A phenylalanine on a loop of the target, Protein YhgF, lay at the center of the site engaged by the nanobody studied here. All structures and binding outcomes were computed, and none was measured experimentally.

Target sequence: MNIGVPTLTDIIEELKKPGRDPRDEMPKPILRSDVMKMEDLKVGMKLTGTVRNVVDFGAFVDIGVKQDGLVHLSEMSDKFIKNPMEVVEVGDIVNVTIISIDIDRQRIGLTMKTGKDSKK

Starting nanobody: EVQLVESGGGLVQPGGSLTLSCAASGSTSSIQIMAWYRQAPGKKRELVAGIVEGYELIYMDSVKGRFTISRDNAKNSVYLQMNSLRAEDTAVYYCAALTSDEDGNVTYYWGQGTLVTVSS

The two are predicted to dock like this:
Amino acid sequence: MNIGVPTLTDIIEELKKPGRDPRDEMPKPILRSDVMKMEDLKVGMKLTGTVRNVVDFGAFVDIGVKQDGLVHLSEMSDKFIKNPMEVVEVGDIVNVTIISIDIDRQRIGLTMKTGKDSKK
Amino acid sequence: EVQLVESGGGLVQPGGSLTLSCAASGSTSSIQIMAWYRQAPGKKRELVAGIVEGYELIYMDSVKGRFTISRDNAKNSVYLQMNSLRAEDTAVYYCAALTSDEDGNVTYYWGQGTLVTVSS
């Protein structure tokens, strides 16, 4: 059987949950073409990531590339916070926006703030 | 496998100034964050100031305007300029470096500490 076309049932399931994008809900295939590299990242890109570590300076977040990104304490919330553990814990799924990329140092800066793009 | 060596502590009178230095050696290319912490007798260790490359400097409220953290990347060193010292600044000051690997493991490295005493 060479036919691997998704069934209409798979497509219709997305209609039961309004406000959700079905492409965001579909599991990512584990193929090399779907694996993001750091070179594929751009400032302003919006991603979902998993919190890997929480330190006094913010949170390290796995965004699907080899290098974790850092959400600095100042980028974790629109409100003043003193302790990153007030906002996130290890294992949390967070929405982030890339605000800096340094390929030479293999570092990615992230923000969890929603208002970062409003001044454009 | 990062070693940190602090220097510059001592006895100083109120209103005086002191510069702390911390030199990092070993696997210093992996250091993303450098900071100063302090621990006064009978108190918990607390963050004084920190540098995460590309972000605003972090200072605890009670030292803002009096202390300045700076970093010399060529020497892998961090400094804490302490001005207008007060008795409440008396503590053992610790240099810290944080590294992360590609698996998301974060490691704290600590210096031996340097004592700052502010007394008339």

Numbering ran sequentially along each chain, without an antibody scheme. Initially, target Phe57 was surrounded by binder Ile33 and Ala35 (CDR1), Leu47 (framework), Val52 and Ile58 (CDR2), and Leu98 (CDR3). Each variant was made from, and compared with, the best design so far, termed the working design.

Put simply, I58K made the binder stick less tightly in the prediction. Binder Ile58 had rested against target Phe57 and His72, and with lysine no reliable complex emerged. Placing a charge against these rings may have been costly in this background.

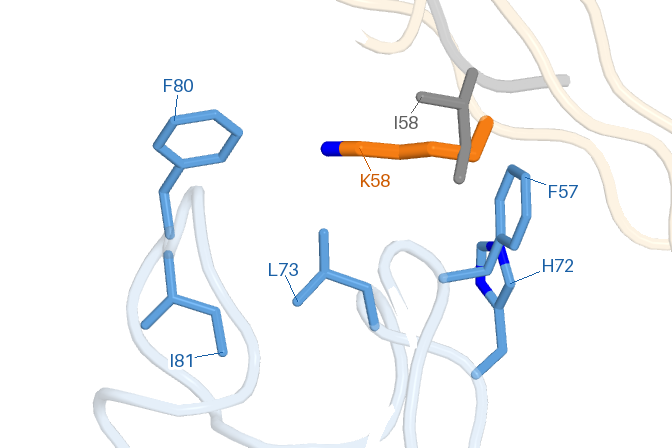
I58K, with the old side chain in gray, the new one in orange, and target residues including Phe57, His72 and Leu73 in blue. Throughout, dashed lines are the polar contacts of just the one model drawn; a bond that most other predictions lack is treated as absent in the text.

Our calculations indicated that I33T, A35V and S100R together disfavored complex formation. Binder Ile33 and Ala35 had contacted target Phe57, while Ser100 in CDR3 only grazed target Phe60. The variant could not be placed with confidence, and the three effects could not be separated.

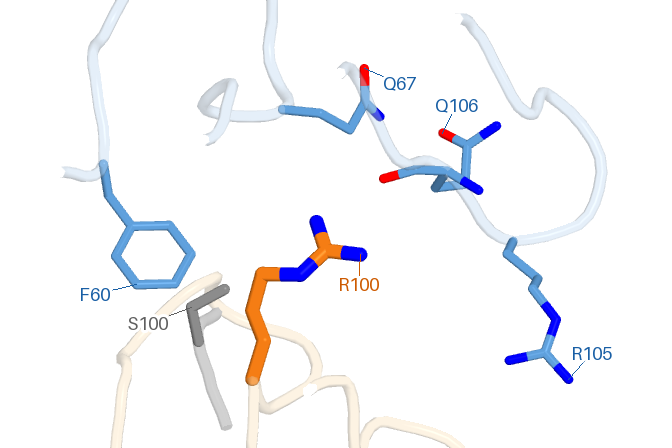
S100R, overlaid on the earlier pose, with target Phe60, Gln67, Arg105 and Gln106.

As for I33L, A35F and Y108L, the variant was predicted to bind more loosely. It altered two binder contacts with target Phe57 and that of CDR3 Tyr108 with target Val55, leaving no dependable binding mode. All three new side chains were hydrophobic, suggesting that shape also mattered.

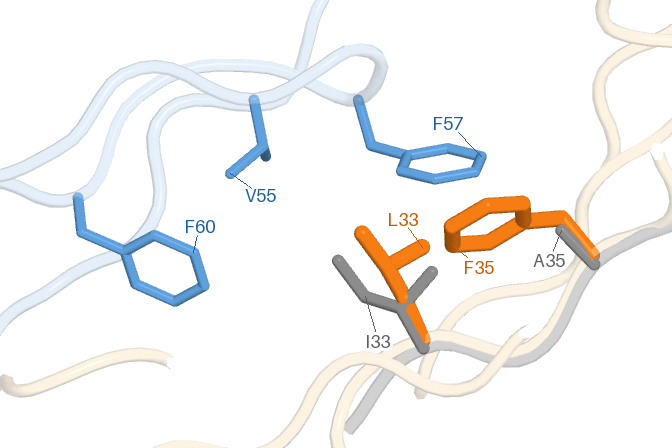
I33L and A35F, overlaid on the earlier pose, with target Val55, Phe57 and Phe60.

S29I, D103R and N105R were evaluated together, and the result was a looser predicted binder. The backbone of binder Asp103 had hydrogen-bonded to target Arg52, while binder Ser29 and Asn105 brushed target Arg107 and Asn53, respectively. Two new CDR3 arginines may have been repelled by target Arg52, although no trustworthy complex was available to show this.

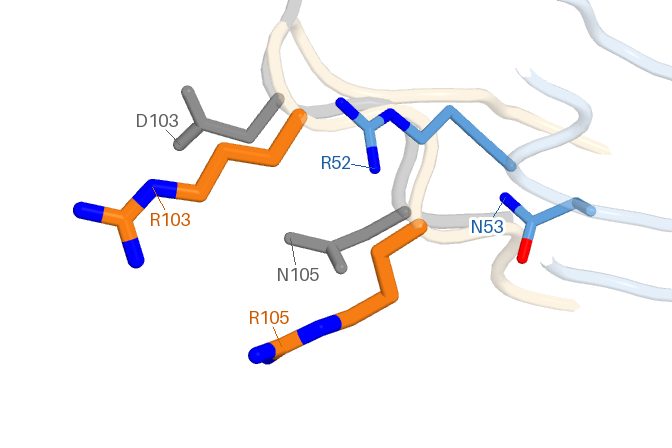
D103R and N105R, with target Arg52 and Asn53.

I33R was computed to be unfavorable for binding. Binder Ile33 had supplied a nonpolar surface for target Phe57, a role that probably suited a long, charged side chain poorly. The variant's placement was uncertain, and the starting nanobody remained the working design.

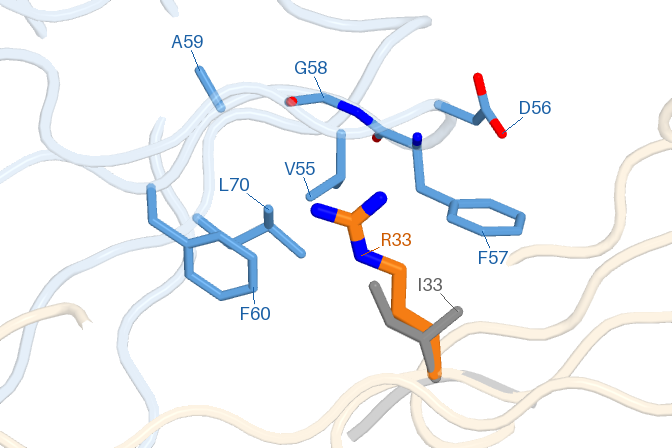
I33R, overlaid on the earlier pose, with target residues including Val55, Phe57 and Phe60.

The E56P variant was expected to bind more tightly than the working design. Binder Glu56 in CDR2 had scarcely reached target His72, whereas proline lay against target Ser74, and binder Ile58 gained contact with target Leu73. Proline restricts the backbone and may have steadied the loop. E56P was carried forward.

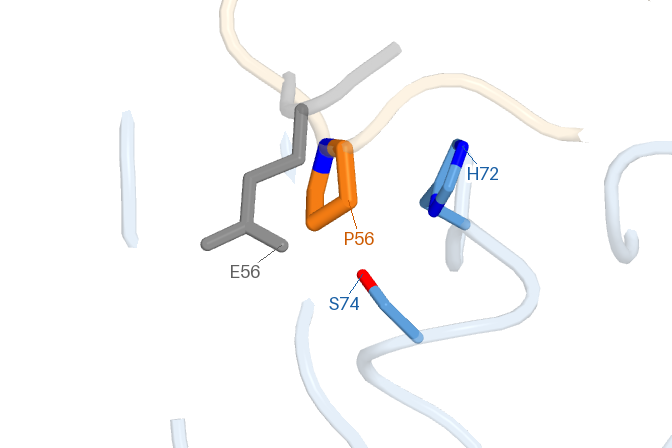
E56P, with target His72 and Ser74.

In short, S29D, I58R and Y108D left predicted binding about as before. In a shifted pose, binder Arg58 retained target Phe57 and Leu73, left His72, and hydrogen-bonded to the backbones of target Asp56 and Lys82. Binder Asp108 lost the tyrosine's contact with target Val55, and position 29 still only skimmed target Arg107. Binder Pro56 left target Ser74, and binder Leu98 traded target Phe57 for Phe60. Gains and losses apparently canceled, and the variant was not kept.

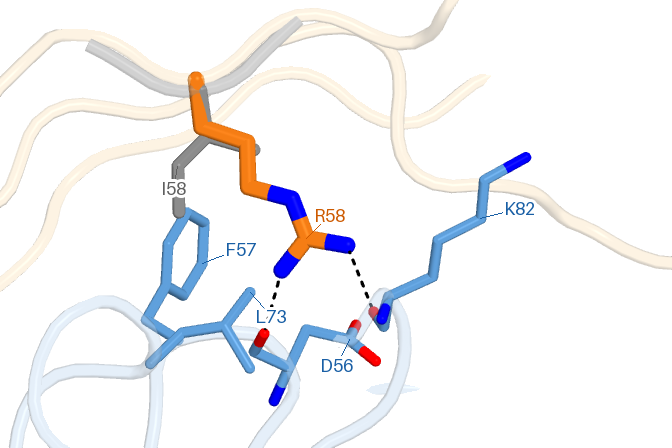
I58R, with the old binder overlaid on the new pose, beside target Asp56, Phe57, Leu73 and Lys82.

The calculations indicated that I58K, L98I and E102S together favored complex formation. Binder Lys58 stayed against target Phe57 and hydrogen-bonded to the backbone of target Lys82. In CDR3, Ile98 kept target Phe57 but not Val55, and position 102 remained at the fringe of target Lys66 and Gln67. Binder Pro56 lost its contact with target Ser74.

Lysine can pack with its hydrocarbon stem while donating a hydrogen bond from its tip. Since I58K alone had fared worse, its effect may have depended on Pro56 or the accompanying replacements, and none could be credited individually. All three entered the working design.

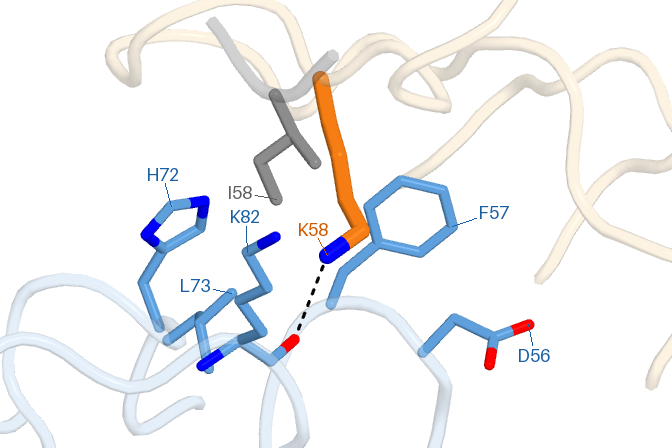
I58K, with target Asp56, Phe57, His72, Leu73 and Lys82.

With regard to V52H, predicted binding was far looser. Binder Val52 had touched both Phe57 and His72 of the target, and no convincing complex was obtained with histidine. A larger, polar ring probably fitted badly beside them.

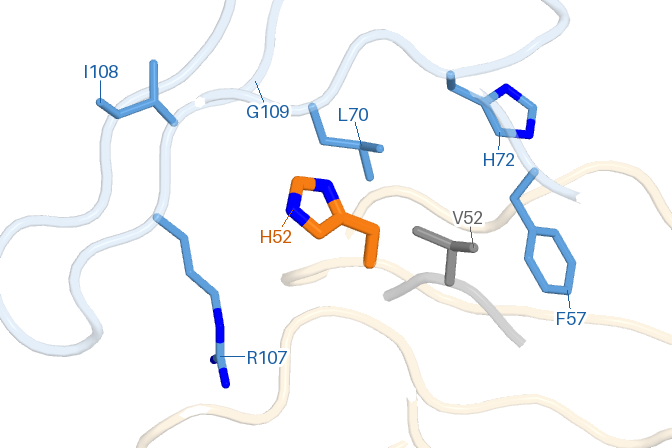
V52H, with target residues including Phe57, Leu70 and His72.

When V52S was evaluated, the result was a far looser predicted binder, with no well-defined placement. Serine is small, so crowding was an unlikely cause. More plausibly, target Phe57 and His72 needed the nonpolar cover of valine's methyl groups.

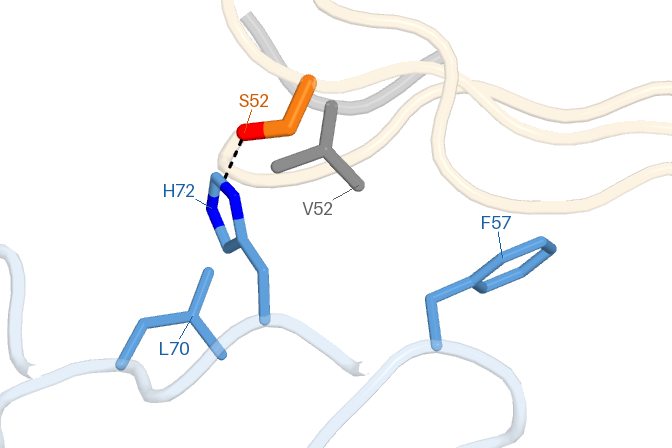
V52S, with target Phe57, Leu70 and His72.

I33T was roughly neutral for computed binding. Threonine, branched like isoleucine, preserved the contact with target Phe57. This hinted that A35V or S100R had caused the earlier decline, although the background differed. The working design retained Ile33.

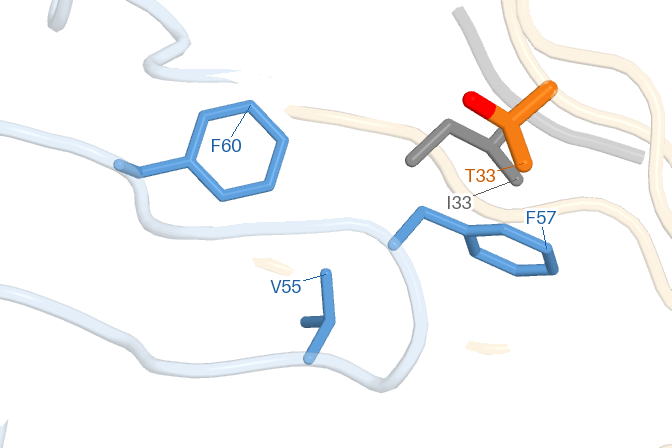
I33T, with target Val55, Phe57 and Phe60.

The Q32R variant was expected to bind less tightly. Binder Gln32 in CDR1 had lain against target Arg107. Arginine kept that contact and added target Phe60, but brought two positive charges together, and their repulsion probably outweighed the extra packing.

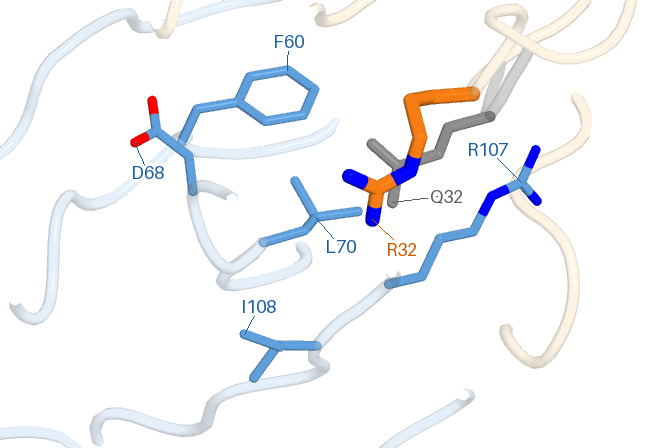
Q32R, with target residues including Phe60, Asp68 and Arg107.

Stated simply, V52M weakened predicted binding. Methionine contacted target Leu70 in place of Phe57 and His72, and neighboring binder Glu53 lost its salt bridge to target Arg107. Although nonpolar, the side chain seemed too long for the space valine had filled.

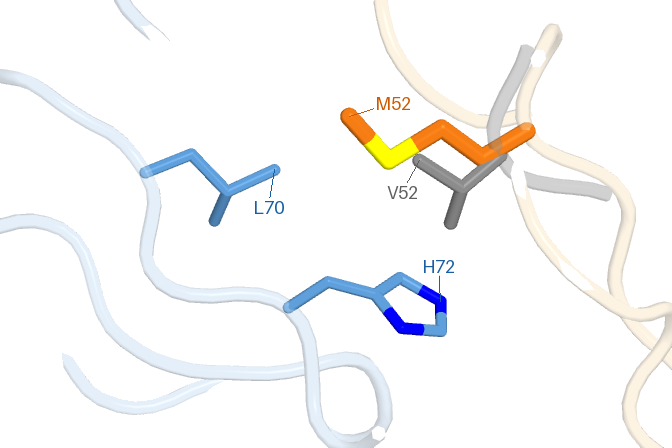
V52M, with the old binder overlaid on the new pose, beside target Leu70 and His72.

Our calculations indicated that A35W strongly disfavored complex formation. The methyl group of binder Ala35 had already met target Phe57, presumably leaving no room for an indole ring, and no credible arrangement of the two proteins was found.

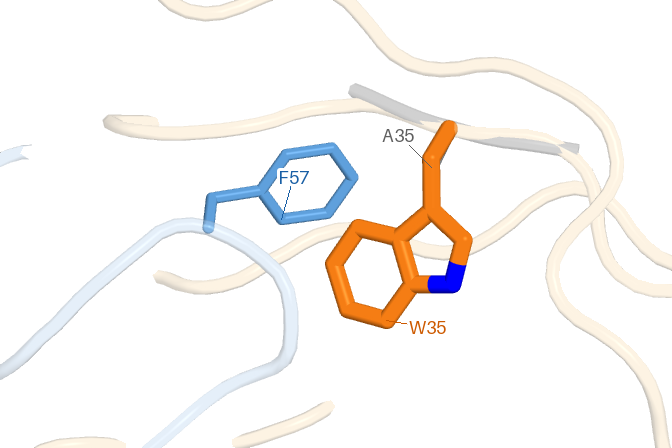
A35W, overlaid on the earlier pose, with target Phe57.

As for S100H, the variant was predicted to bind more tightly. In the working design, binder Ser100 had contacted target Phe60 and hydrogen-bonded to target Gln67. Histidine kept Phe60 and exchanged the Gln67 bond for packing and a hydrogen bond with target Asp68. Its ring, both aromatic and a hydrogen-bond donor, plausibly suited this mixed aromatic and acidic patch. S100H was carried forward.

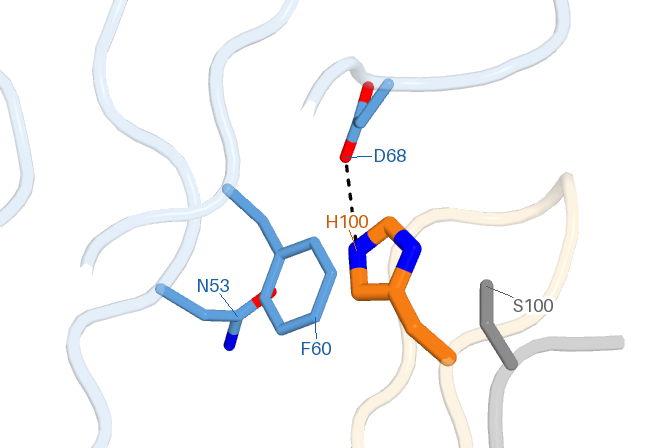
S100H, with the old binder overlaid on the new pose, beside target Asn53, Phe60 and Asp68.

On evaluation, G50Y gave a far looser predicted binder. Binder Gly50 in CDR2 had hardly touched target Phe57. Tyrosine pressed against target Phe57 and His72 and hydrogen-bonded to the latter, but the pose moved, and binder Lys58 lost its contacts with target Phe57, Leu73 and the Lys82 backbone. The ring appeared to displace more valuable interactions than it made.

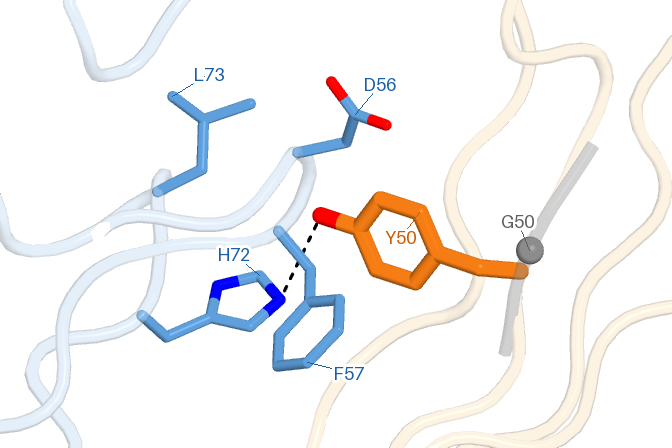
G50Y, with target Asp56, Phe57, His72 and Leu73.

The best design overall carried E56P, I58K, L98I, S100H and E102S. It ranked far above the start in predicted binding, and its interface was modeled with moderate confidence.

Final nanobody: EVQLVESGGGLVQPGGSLTLSCAASGSTSSIQIMAWYRQAPGKKRELVAGIVEGYPLKYMDSVKGRFTISRDNAKNSVYLQMNSLRAEDTAVYYCAAITHDSDGNVTYYWGQGTLVTVSS

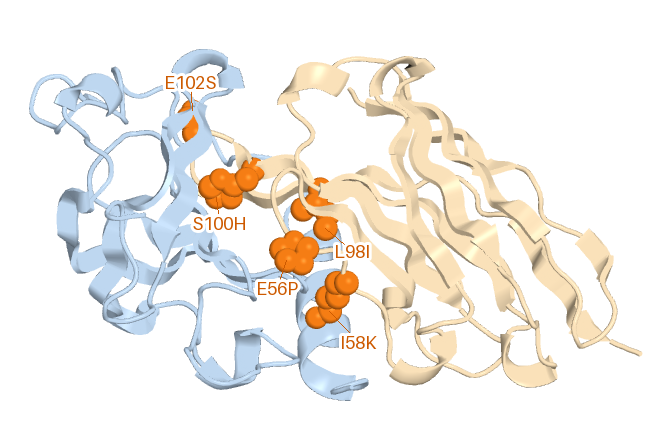
The whole final complex, with the target in pale blue, the binder in pale orange, and side chains differing from the start as orange spheres.

Taken together, the predictions favored a close-fitting, largely nonpolar pocket around target Phe57, formed by binder Ile33, Ala35, Leu47, Val52, Ile98 and the stem of Lys58. Positions 35 and 50 did best when small, position 52 preferred valine to every alternative tried, and position 33 accepted isoleucine or threonine.

Around this pocket, the predictions favored proline at binder position 56, histidine at 100 facing target Phe60 and Asp68, and, in combination with other replacements, lysine at 58 reaching the target backbone. The final model also paired binder Glu53 with target Arg105 and Arg107, binder Asp61 with target Lys82, and binder Tyr37 with target Asp56, although these positions were never varied. The features to avoid in the binder were bulky rings at 35 or 50, polar or long side chains at 52, and arginine at 33 beside target Phe57 or at 32 beside target Arg107.